The binder covers a patch of the target that mixes small and greasy side chains, from helices and a tail-end strand and loop, with a scatter of acidic residues and a lone lysine. The target is a VapC-family toxin from Euryarchaeota, the toxin half of a type II toxin-antitoxin system; VapC toxins are typically ribonucleases with a PIN-domain fold. The binder is a nanobody, a single antibody domain that makes contact mainly through three loops, CDR1, CDR2 and CDR3. Structures and outcomes alike are computed: every verdict on binding comes from a score of a predicted interface, not from an experiment.

Target sequence: MPKKCSLDTGLITLYLTGELPEKWTRVANGISKGRTTGLVPEGVVSETYYQLLKDHRKEEVERMIMKLKGIQGIRLVEINNRIAILSGYYHFRFREFGLSLVDCSLLAIGHMEKAEIYTTDGNLKLAAKKLNIPCNHIVI
Starting binder sequence: QVQLVESGGGLVQVGGSLRLSCVVSGSGFRLSDVGWYRQAPGKRREMVADITRRGNTKYAGSVKGRFTISRDNAKKTSYLQMNNVKPEDTGVYYCRLSFSNEYWGQGTQVTVSS

Structure prediction before any mutation:
Amino acid sequence: MPKKCSLDTGLITLYLTGELPEKWTRVANGISKGRTTGLVPEGVVSETYYQLLKDHRKEEVERMIMKLKGIQGIRLVEINNRIAILSGYYHFRFREFGLSLVDCSLLAIGHMEKAEIYTTDGNLKLAAKKLNIPCNHIVI
Amino acid sequence: QVQLVESGGGLVQVGGSLRLSCVVSGSGFRLSDVGWYRQAPGKRREMVADITRRGNTKYAGSVKGRFTISRDNAKKTSYLQMNNVKPEDTGVYYCRLSFSNEYWGQGTQVTVSS
């Protein structure tokens, strides 16, 4: 189990809706018990909110987001100037990969925090590999 | 890595039916909305139908009641059933996969003839 991991929007969405595949529940349990720090960039919270509203009432989505924030091992990561600039650079460098700016903040945080990335996006996995950042691709 | 391949386009008579398919390879289908868009020559690409990952649907007014969008998550495939087609339905039909990022297929031509 990694000491720190960073979590993309797809993984957080699956977790909050109870749809996370069984083979990935081990990392979720490690986070909920505080054995692993789960880093969640602010942009991932915003994207998750948007995705959940597609199928849930606003009140329910807000409860789900508050539940996420209450998990012992979850740490919200504010986007400071260093993360912002590095994310912008990765957004340009990997522009042919179709990564969002939020995806690129996961790369920046992975680099700066030495965090292992957990993602549902194979293109994010490819970019992480080019940066020598450990990355687990959750195939769904 | 994510690829979308549309199929099922072709020539169809006014009032006829046609079914388009969009097969998605790679990951992310189950998280994503699927949309069908169309573009006639010289016109803007317009939304035709959308289906969320949980199956909620939305249609353009011009096709409501005639077209049906569906998805098969096990096959990573979306379908657009086009019934009672009209000349204004002619165009290139594109599949769109959308979550954090969006991906588009190459399109399939539908031509409605009288």

Residues are counted sequentially along each chain, so the nanobody numbers follow no antibody scheme. In the starting model, the binder's CDR1 places L31 against the target's G10, L14, T120 and I140, while D33 forms a salt bridge with K54. In CDR2, R53 and R54 both pair with the target's E19, and T52 and N56 hydrogen-bond to D55. In CDR3, F99 sits against T9, G10 and Q51, S100 hydrogen-bonds to E47, and N101 reaches G98, S100 and D121. Each variant below makes one change to the baseline, meaning the best design so far, and a variant predicted to improve on it becomes the next baseline.

We start in CDR3 with F99Q. The affinity of this variant, set against the baseline, is predicted to come out behind, so the baseline stays. F99 lies against the target's T9, G10 and Q51, and its backbone hydrogen-bonds to Q51. For Q99 the model settles on no reliable placement, so there are no new contacts to read. A likely reason is that glutamine, polar and not aromatic, is a poor substitute for phenylalanine's greasy ring here.

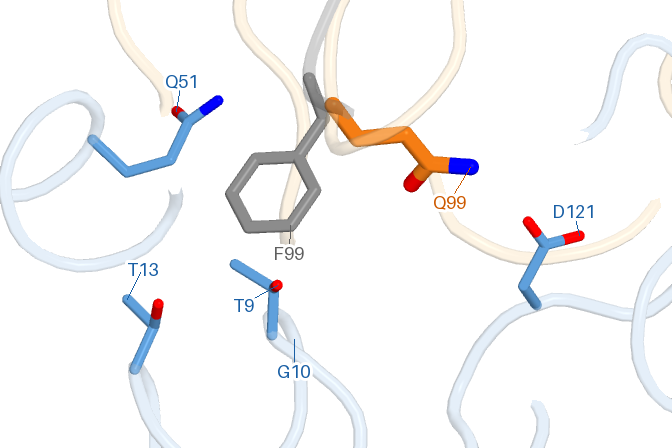
Close-up of F99Q, with the old side chain in gray, the new one in orange and the target's T9, G10, T13, Q51 and D121 in blue. Dashes in these pictures mark polar contacts in a single prediction; the text counts only contacts that most of the models share.

Two positions along CDR3, the next change is N101R. With it, the binder ends up binding better, by prediction, and this variant becomes the baseline. N101 hydrogen-bonds to the target's D121 and to the backbone of G98 and S100. R101 keeps the bond to the G98 backbone, lies against G98, and forms a salt bridge with D121. Elsewhere, the binder's S27 trades a bond to H137 for one to the backbone of I140, and R53 gains a bond to T17. The gain probably owes something to arginine's positive charge facing an acidic residue.

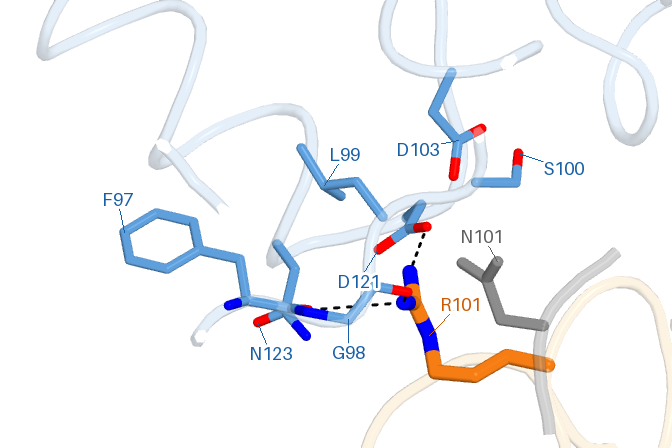
Close-up of N101R, showing the target's F97, G98, L99, S100, D103, D121 and N123 around the old and new side chains.

In CDR2 comes R54N. The modelled interaction is essentially undisturbed by this change; with no improvement, the baseline stays. R54 forms a salt bridge with the target's E19 and rests against D55. N54 gives up E19 but still touches D55 and hydrogen-bonds to it. Perhaps the new polar contact makes up for the lost charge pair, especially as the neighboring R53 still reaches E19.

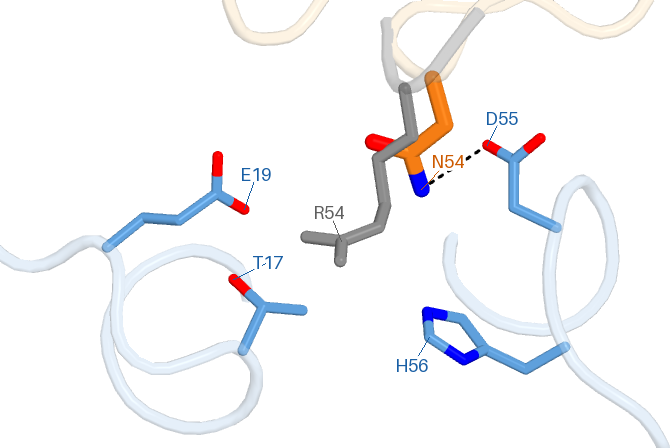
Close-up of R54N, with the target's T17, E19, D55 and H56.

That neighbor is next, with R53N. For this variant, we'd expect binding to be far weaker than the baseline's, and the baseline is kept. R53 forms a salt bridge with the target's E19 and a hydrogen bond to T17. The model finds no dependable position for N53, so its contacts can't be compared. What is certain is that asparagine is shorter and uncharged, and so cannot form a salt bridge with E19; that loss may well be the reason.

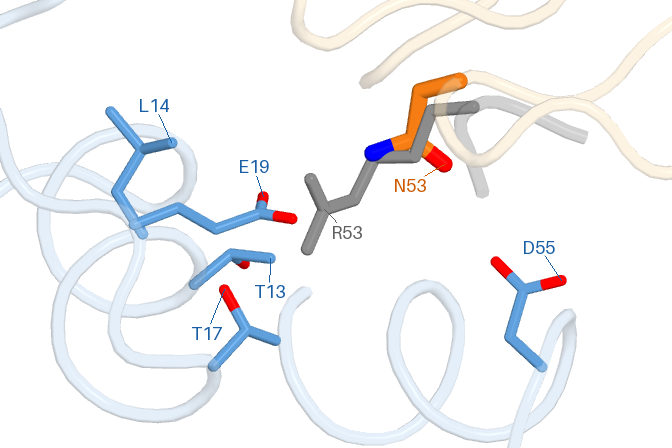
Close-up of R53N, with the target's T13, L14, T17, E19 and D55.

Back in CDR3, the change is S100T. The variant is annotated, on the computed score, as affinity-enhancing, and it becomes the baseline. In the design it replaces, S100 only grazes the target's Q51. T100 settles against T9 and E47, and at the binder's far end Q1 comes to rest on N123. Threonine has one more methyl group than serine, and that small addition plausibly provides the extra contact.

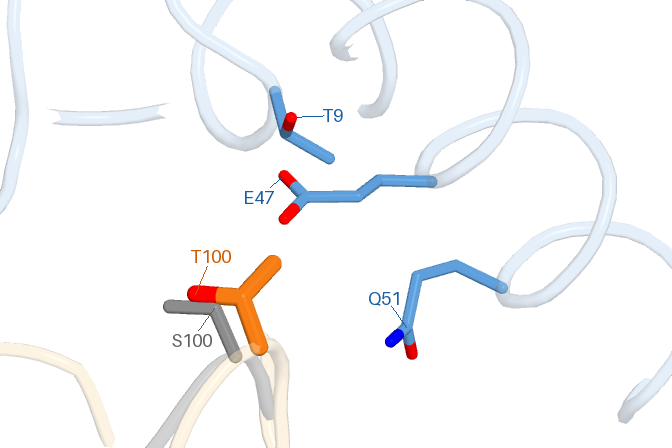
Close-up of S100T, with the target's T9, E47 and Q51.

Moving to CDR1, what is modelled is L31V, and it appears to impair binding to the target, leaving the baseline in place. L31 sits among the target's G10, T13, L14, T120 and I140; V31 keeps only L14 and I140. F99 picks up T13 and R101 picks up N123, but Q1 loses N123 and S27 loses V139 and the I140 backbone. Valine is just as greasy but smaller, so it probably fills this pocket less well.

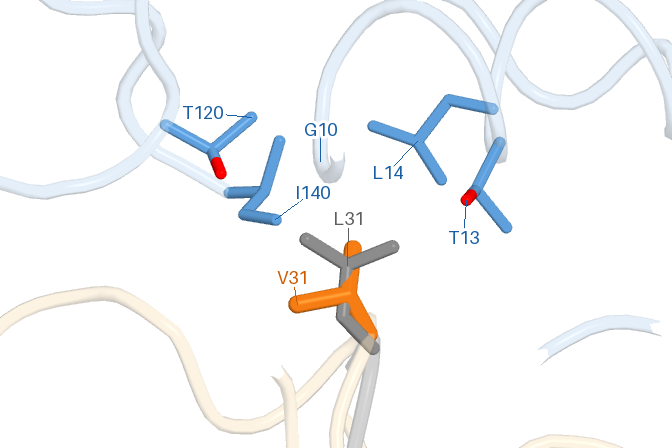
Close-up of L31V, with the target's G10, T13, L14, T120 and I140.

Also in CDR1 is G28M. The affinity of this variant, set against the baseline, is predicted to come out behind, and the baseline is unchanged. G28 has no side chain to speak of and makes only marginal contact with the target's I140. M28 reaches D121 instead, while S27 loses V139 and the I140 backbone, and Q1 loses N123. One inference is that a greasy side chain gains little beside a charged aspartate, too little to offset the contacts lost nearby.

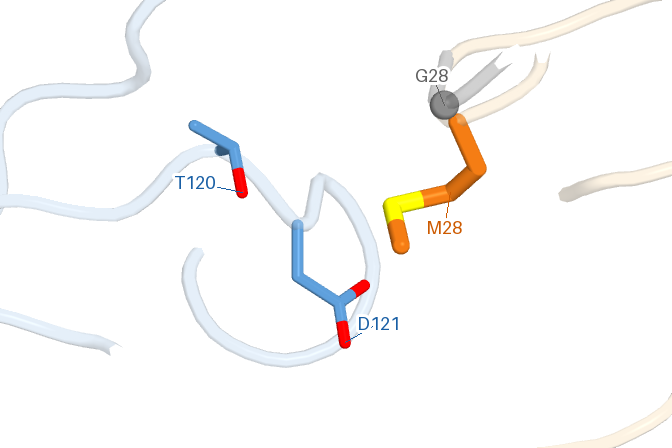
Close-up of G28M, with the target's T120 and D121.

The arginine at position 101 is now tested with R101S. By prediction the binder ends up binding worse, so the arginine stays. In the baseline, R101 forms salt bridges with the target's D103 and D121, hydrogen-bonds to the backbone of F97 and G98, and lies against G98 and L99. S101 does little more than brush G98. The contacts of Q1 with N123 and of S27 with V139 and I140 go too. Serine is short and neutral, which would explain the loss of the charge pairs.

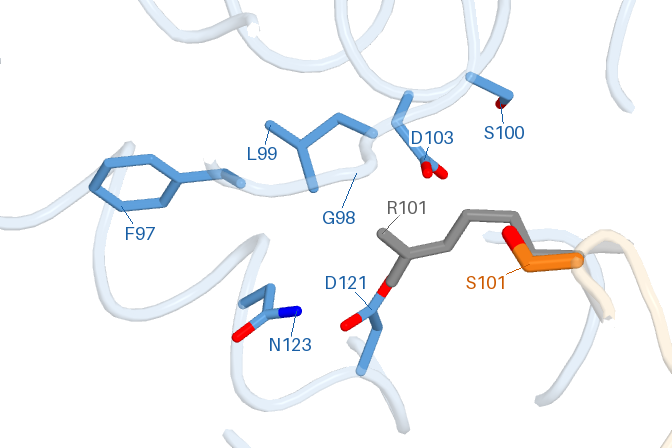
Close-up of R101S, with the target's F97, G98, L99, S100, D103, D121 and N123.

In CDR2, the change is N56S. The modelled interaction is undermined by it, and the baseline holds. N56 hydrogen-bonds to the target's D55, whereas S56 has no lasting contact with the target. T52 also lets go of D55, and R53 loses its bond to T17. Serine is polar too, but smaller, so it may simply fall short of D55.

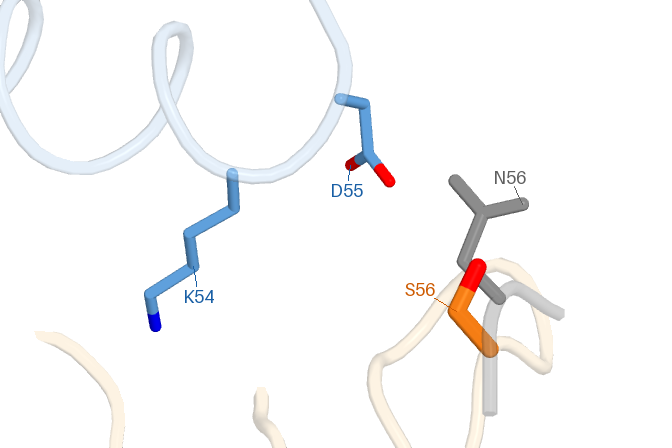
Close-up of N56S, with the target's K54 and D55.

Position 101 returns with R101N, which restores the starting residue while keeping T100. For this variant, we'd expect binding to be weaker than the baseline's, and R101 remains. N101 is far from idle: it hydrogen-bonds to the target's D103 and to the backbone of G98 and S100, and touches L99. Yet both salt bridges are gone. S27 swaps the I140 backbone for that of G122, while L31 loses T13 and T52 no longer rests against D55. Asparagine's polarity seems not to replace arginine's charge.

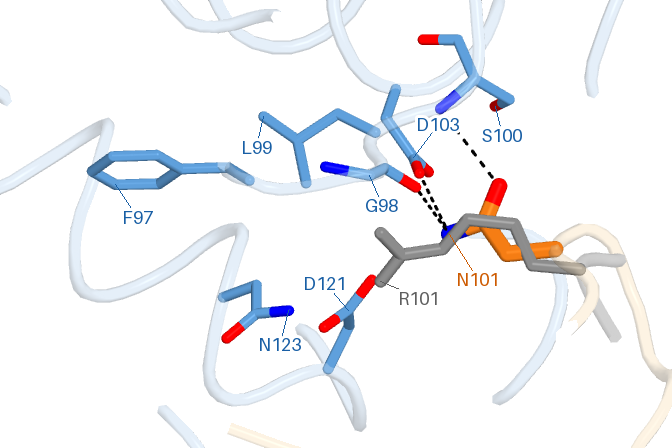
Close-up of R101N, with the target's F97, G98, L99, S100, D103, D121 and N123.

A reversal of charge follows, R101E. The variant is annotated, again by computation, as affinity-lowering, and the baseline stands. R101 bridges the target's D103 and D121; E101 puts a negative charge close to those same two aspartates. Q1 also loses N123. Like charges repel, which is the probable reason.

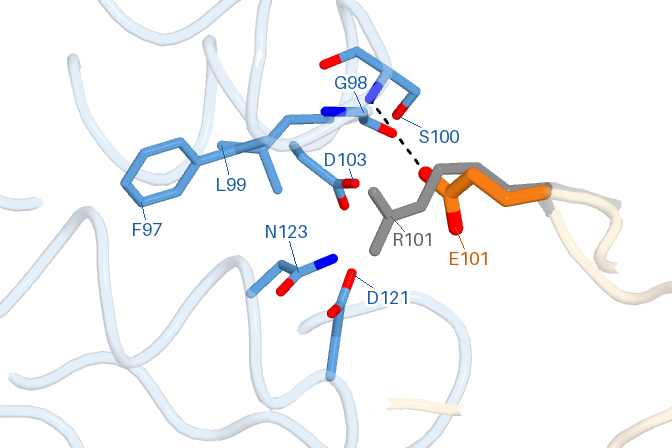
Close-up of R101E, with the target's F97, G98, L99, S100, D103, D121 and N123.

The next change, in CDR2, is R54F. As modelled, it appears to impair binding to the target, and R54 is retained. R54 forms a salt bridge with the target's E19 and lies against D55. F54 still touches both, but only by contact, with no salt bridge or hydrogen bond, and Q1 loses N123. N54, which held level earlier, kept a polar link to D55; a greasy ring facing two acids offers none, and that may be the difference.

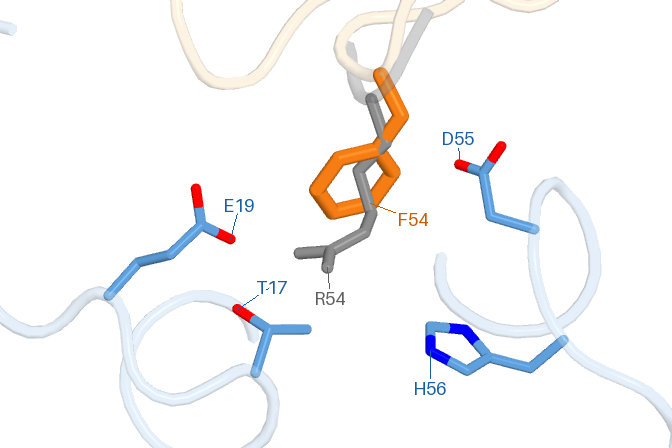
Close-up of R54F, with the target's T17, E19, D55 and H56.

One residue earlier is R53G. The affinity of this variant, set against the baseline, is predicted to come out far behind, so R53 stays. The arginine's salt bridge with the target's E19 and its bond to T17 are what is at stake. The model gives no trustworthy placement for G53, but glycine has no side chain with which to make either contact. This fits the R53N result.

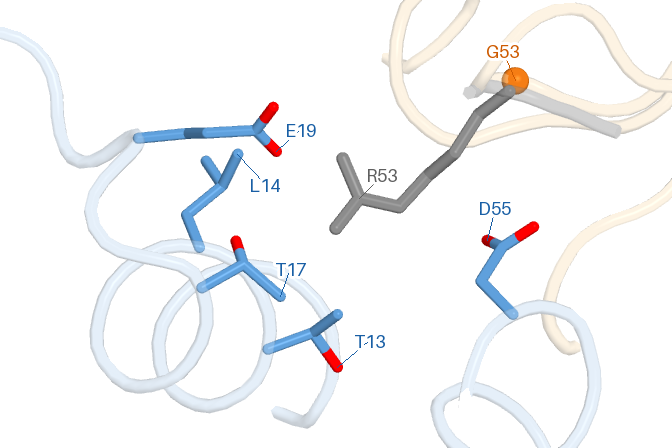
Close-up of R53G, with the target's T13, L14, T17, E19 and D55.

Attention returns to position 99 with F99L. The binder ends up binding far worse, by prediction, and F99 is kept. F99 rests against the target's T9, G10 and Q51. For L99 the model offers no reliable placement, so the contacts cannot explain the size of the drop. Leucine is greasy but not aromatic, which hints that greasiness alone is not enough here.

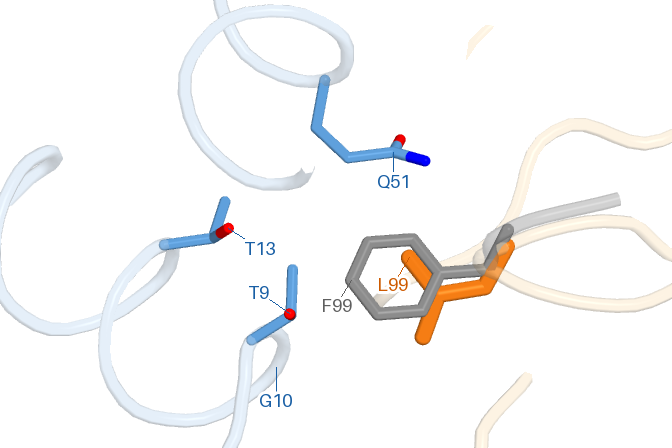
Close-up of F99L, with the target's T9, G10, T13 and Q51.

A closer relative is F99Y. The modelled interaction is undermined by this change, and the baseline remains. Y99 keeps the backbone bond to the target's Q51, still touches Q51, and adds a bond to the backbone of G10. But it loses its contact with T9, T100 loses T9 and E47, and R101 loses the F97 backbone. Tyrosine is phenylalanine plus a hydroxyl, so this polar addition may be what disturbs the fit.

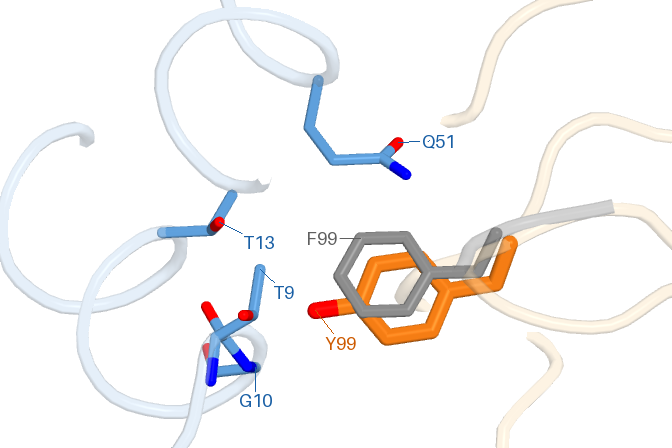
Close-up of F99Y, with the target's T9, G10, T13 and Q51.

The same position is then stripped bare with F99G. For this variant, we'd expect binding to be weaker than the baseline's, and the phenylalanine stays. G99 keeps the backbone bond to the target's Q51, which needs no side chain, but the contacts with T9 and G10 vanish. T100 also loses E47, and Q1 loses N123. It seems the backbone bond alone cannot do the work of the ring.

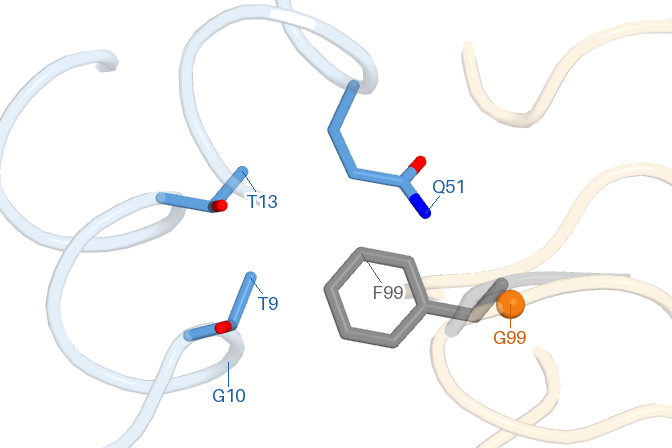
Close-up of F99G, with the target's T9, G10, T13 and Q51.

In CDR1, the change is D33Q. The variant is annotated, by the same computed measure, as affinity-enhancing, and it becomes the baseline. D33 forms a salt bridge with the target's K54; Q33 replaces it with a hydrogen bond to the same lysine. On paper that is a weaker kind of link, so the contacts don't explain the gain.

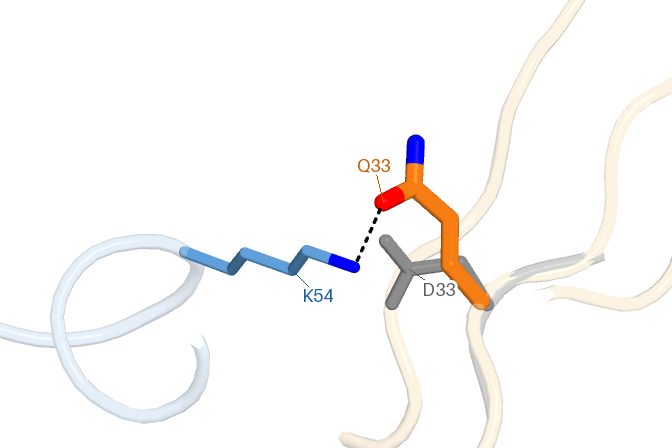
Close-up of D33Q, with the target's K54.

The new glutamine is tested in turn with Q33Y. As modelled, the change appears to impair binding to the target, and Q33 is kept. Q33 hydrogen-bonds to the target's K54, while Y33 scarcely meets it. The lost polar link is a plausible reason, since nothing else is seen to replace it.

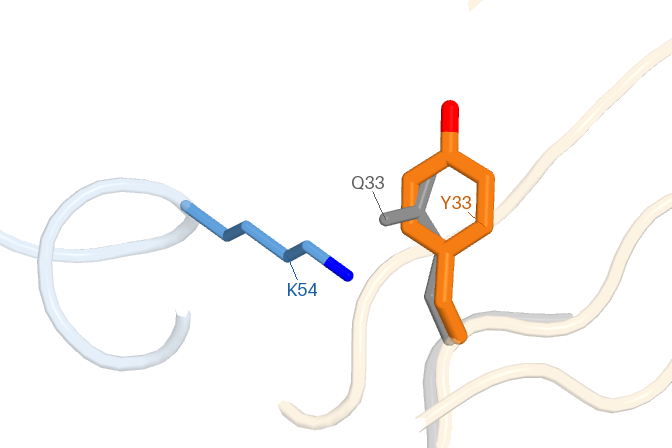
Close-up of Q33Y, with the target's K54.

The overall best is therefore the design with D33Q, S100T and N101R together. It is predicted to bind far better than the starting design, though its modelled interface earns only moderate confidence.

Final binder sequence: QVQLVESGGGLVQVGGSLRLSCVVSGSGFRLSQVGWYRQAPGKRREMVADITRRGNTKYAGSVKGRFTISRDNAKKTSYLQMNNVKPEDTGVYYCRLSFTREYWGQGTQVTVSS

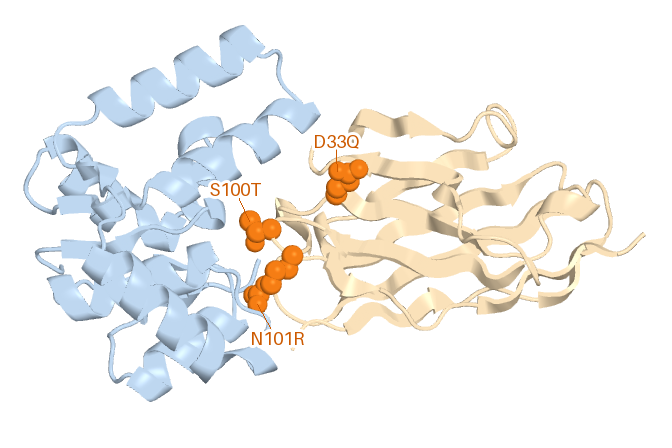
The whole final complex, with the target in pale blue, the binder in pale orange and the side chains that differ from the start as orange spheres.

What does this target want from a binder? The predictions favor a phenylalanine at binder position 99, against the target's T9, G10 and Q51: glutamine, leucine, tyrosine and glycine all fall behind. They favor arginine at 53, facing E19 and T17, where asparagine and glycine both cost a great deal. At 101 they favor arginine again, near D103 and D121; neutral serine and asparagine do worse, as does the negatively charged glutamate. Position 54 is more tolerant, taking arginine or asparagine about equally but not phenylalanine. Single comparisons, and so weaker evidence, favor leucine over valine at 31, asparagine over serine at 56, threonine over serine at 100, and leaving glycine at 28 rather than adding methionine. At 33, beside K54, glutamine is preferred to both aspartate and tyrosine, though why it beats aspartate remains open. In short, the predictions favor positive charge toward the acidic residues and snug, greasy side chains at 31 and 99. They advise against negative charge near D103 and D121, and against greasy side chains facing the acids without a polar link.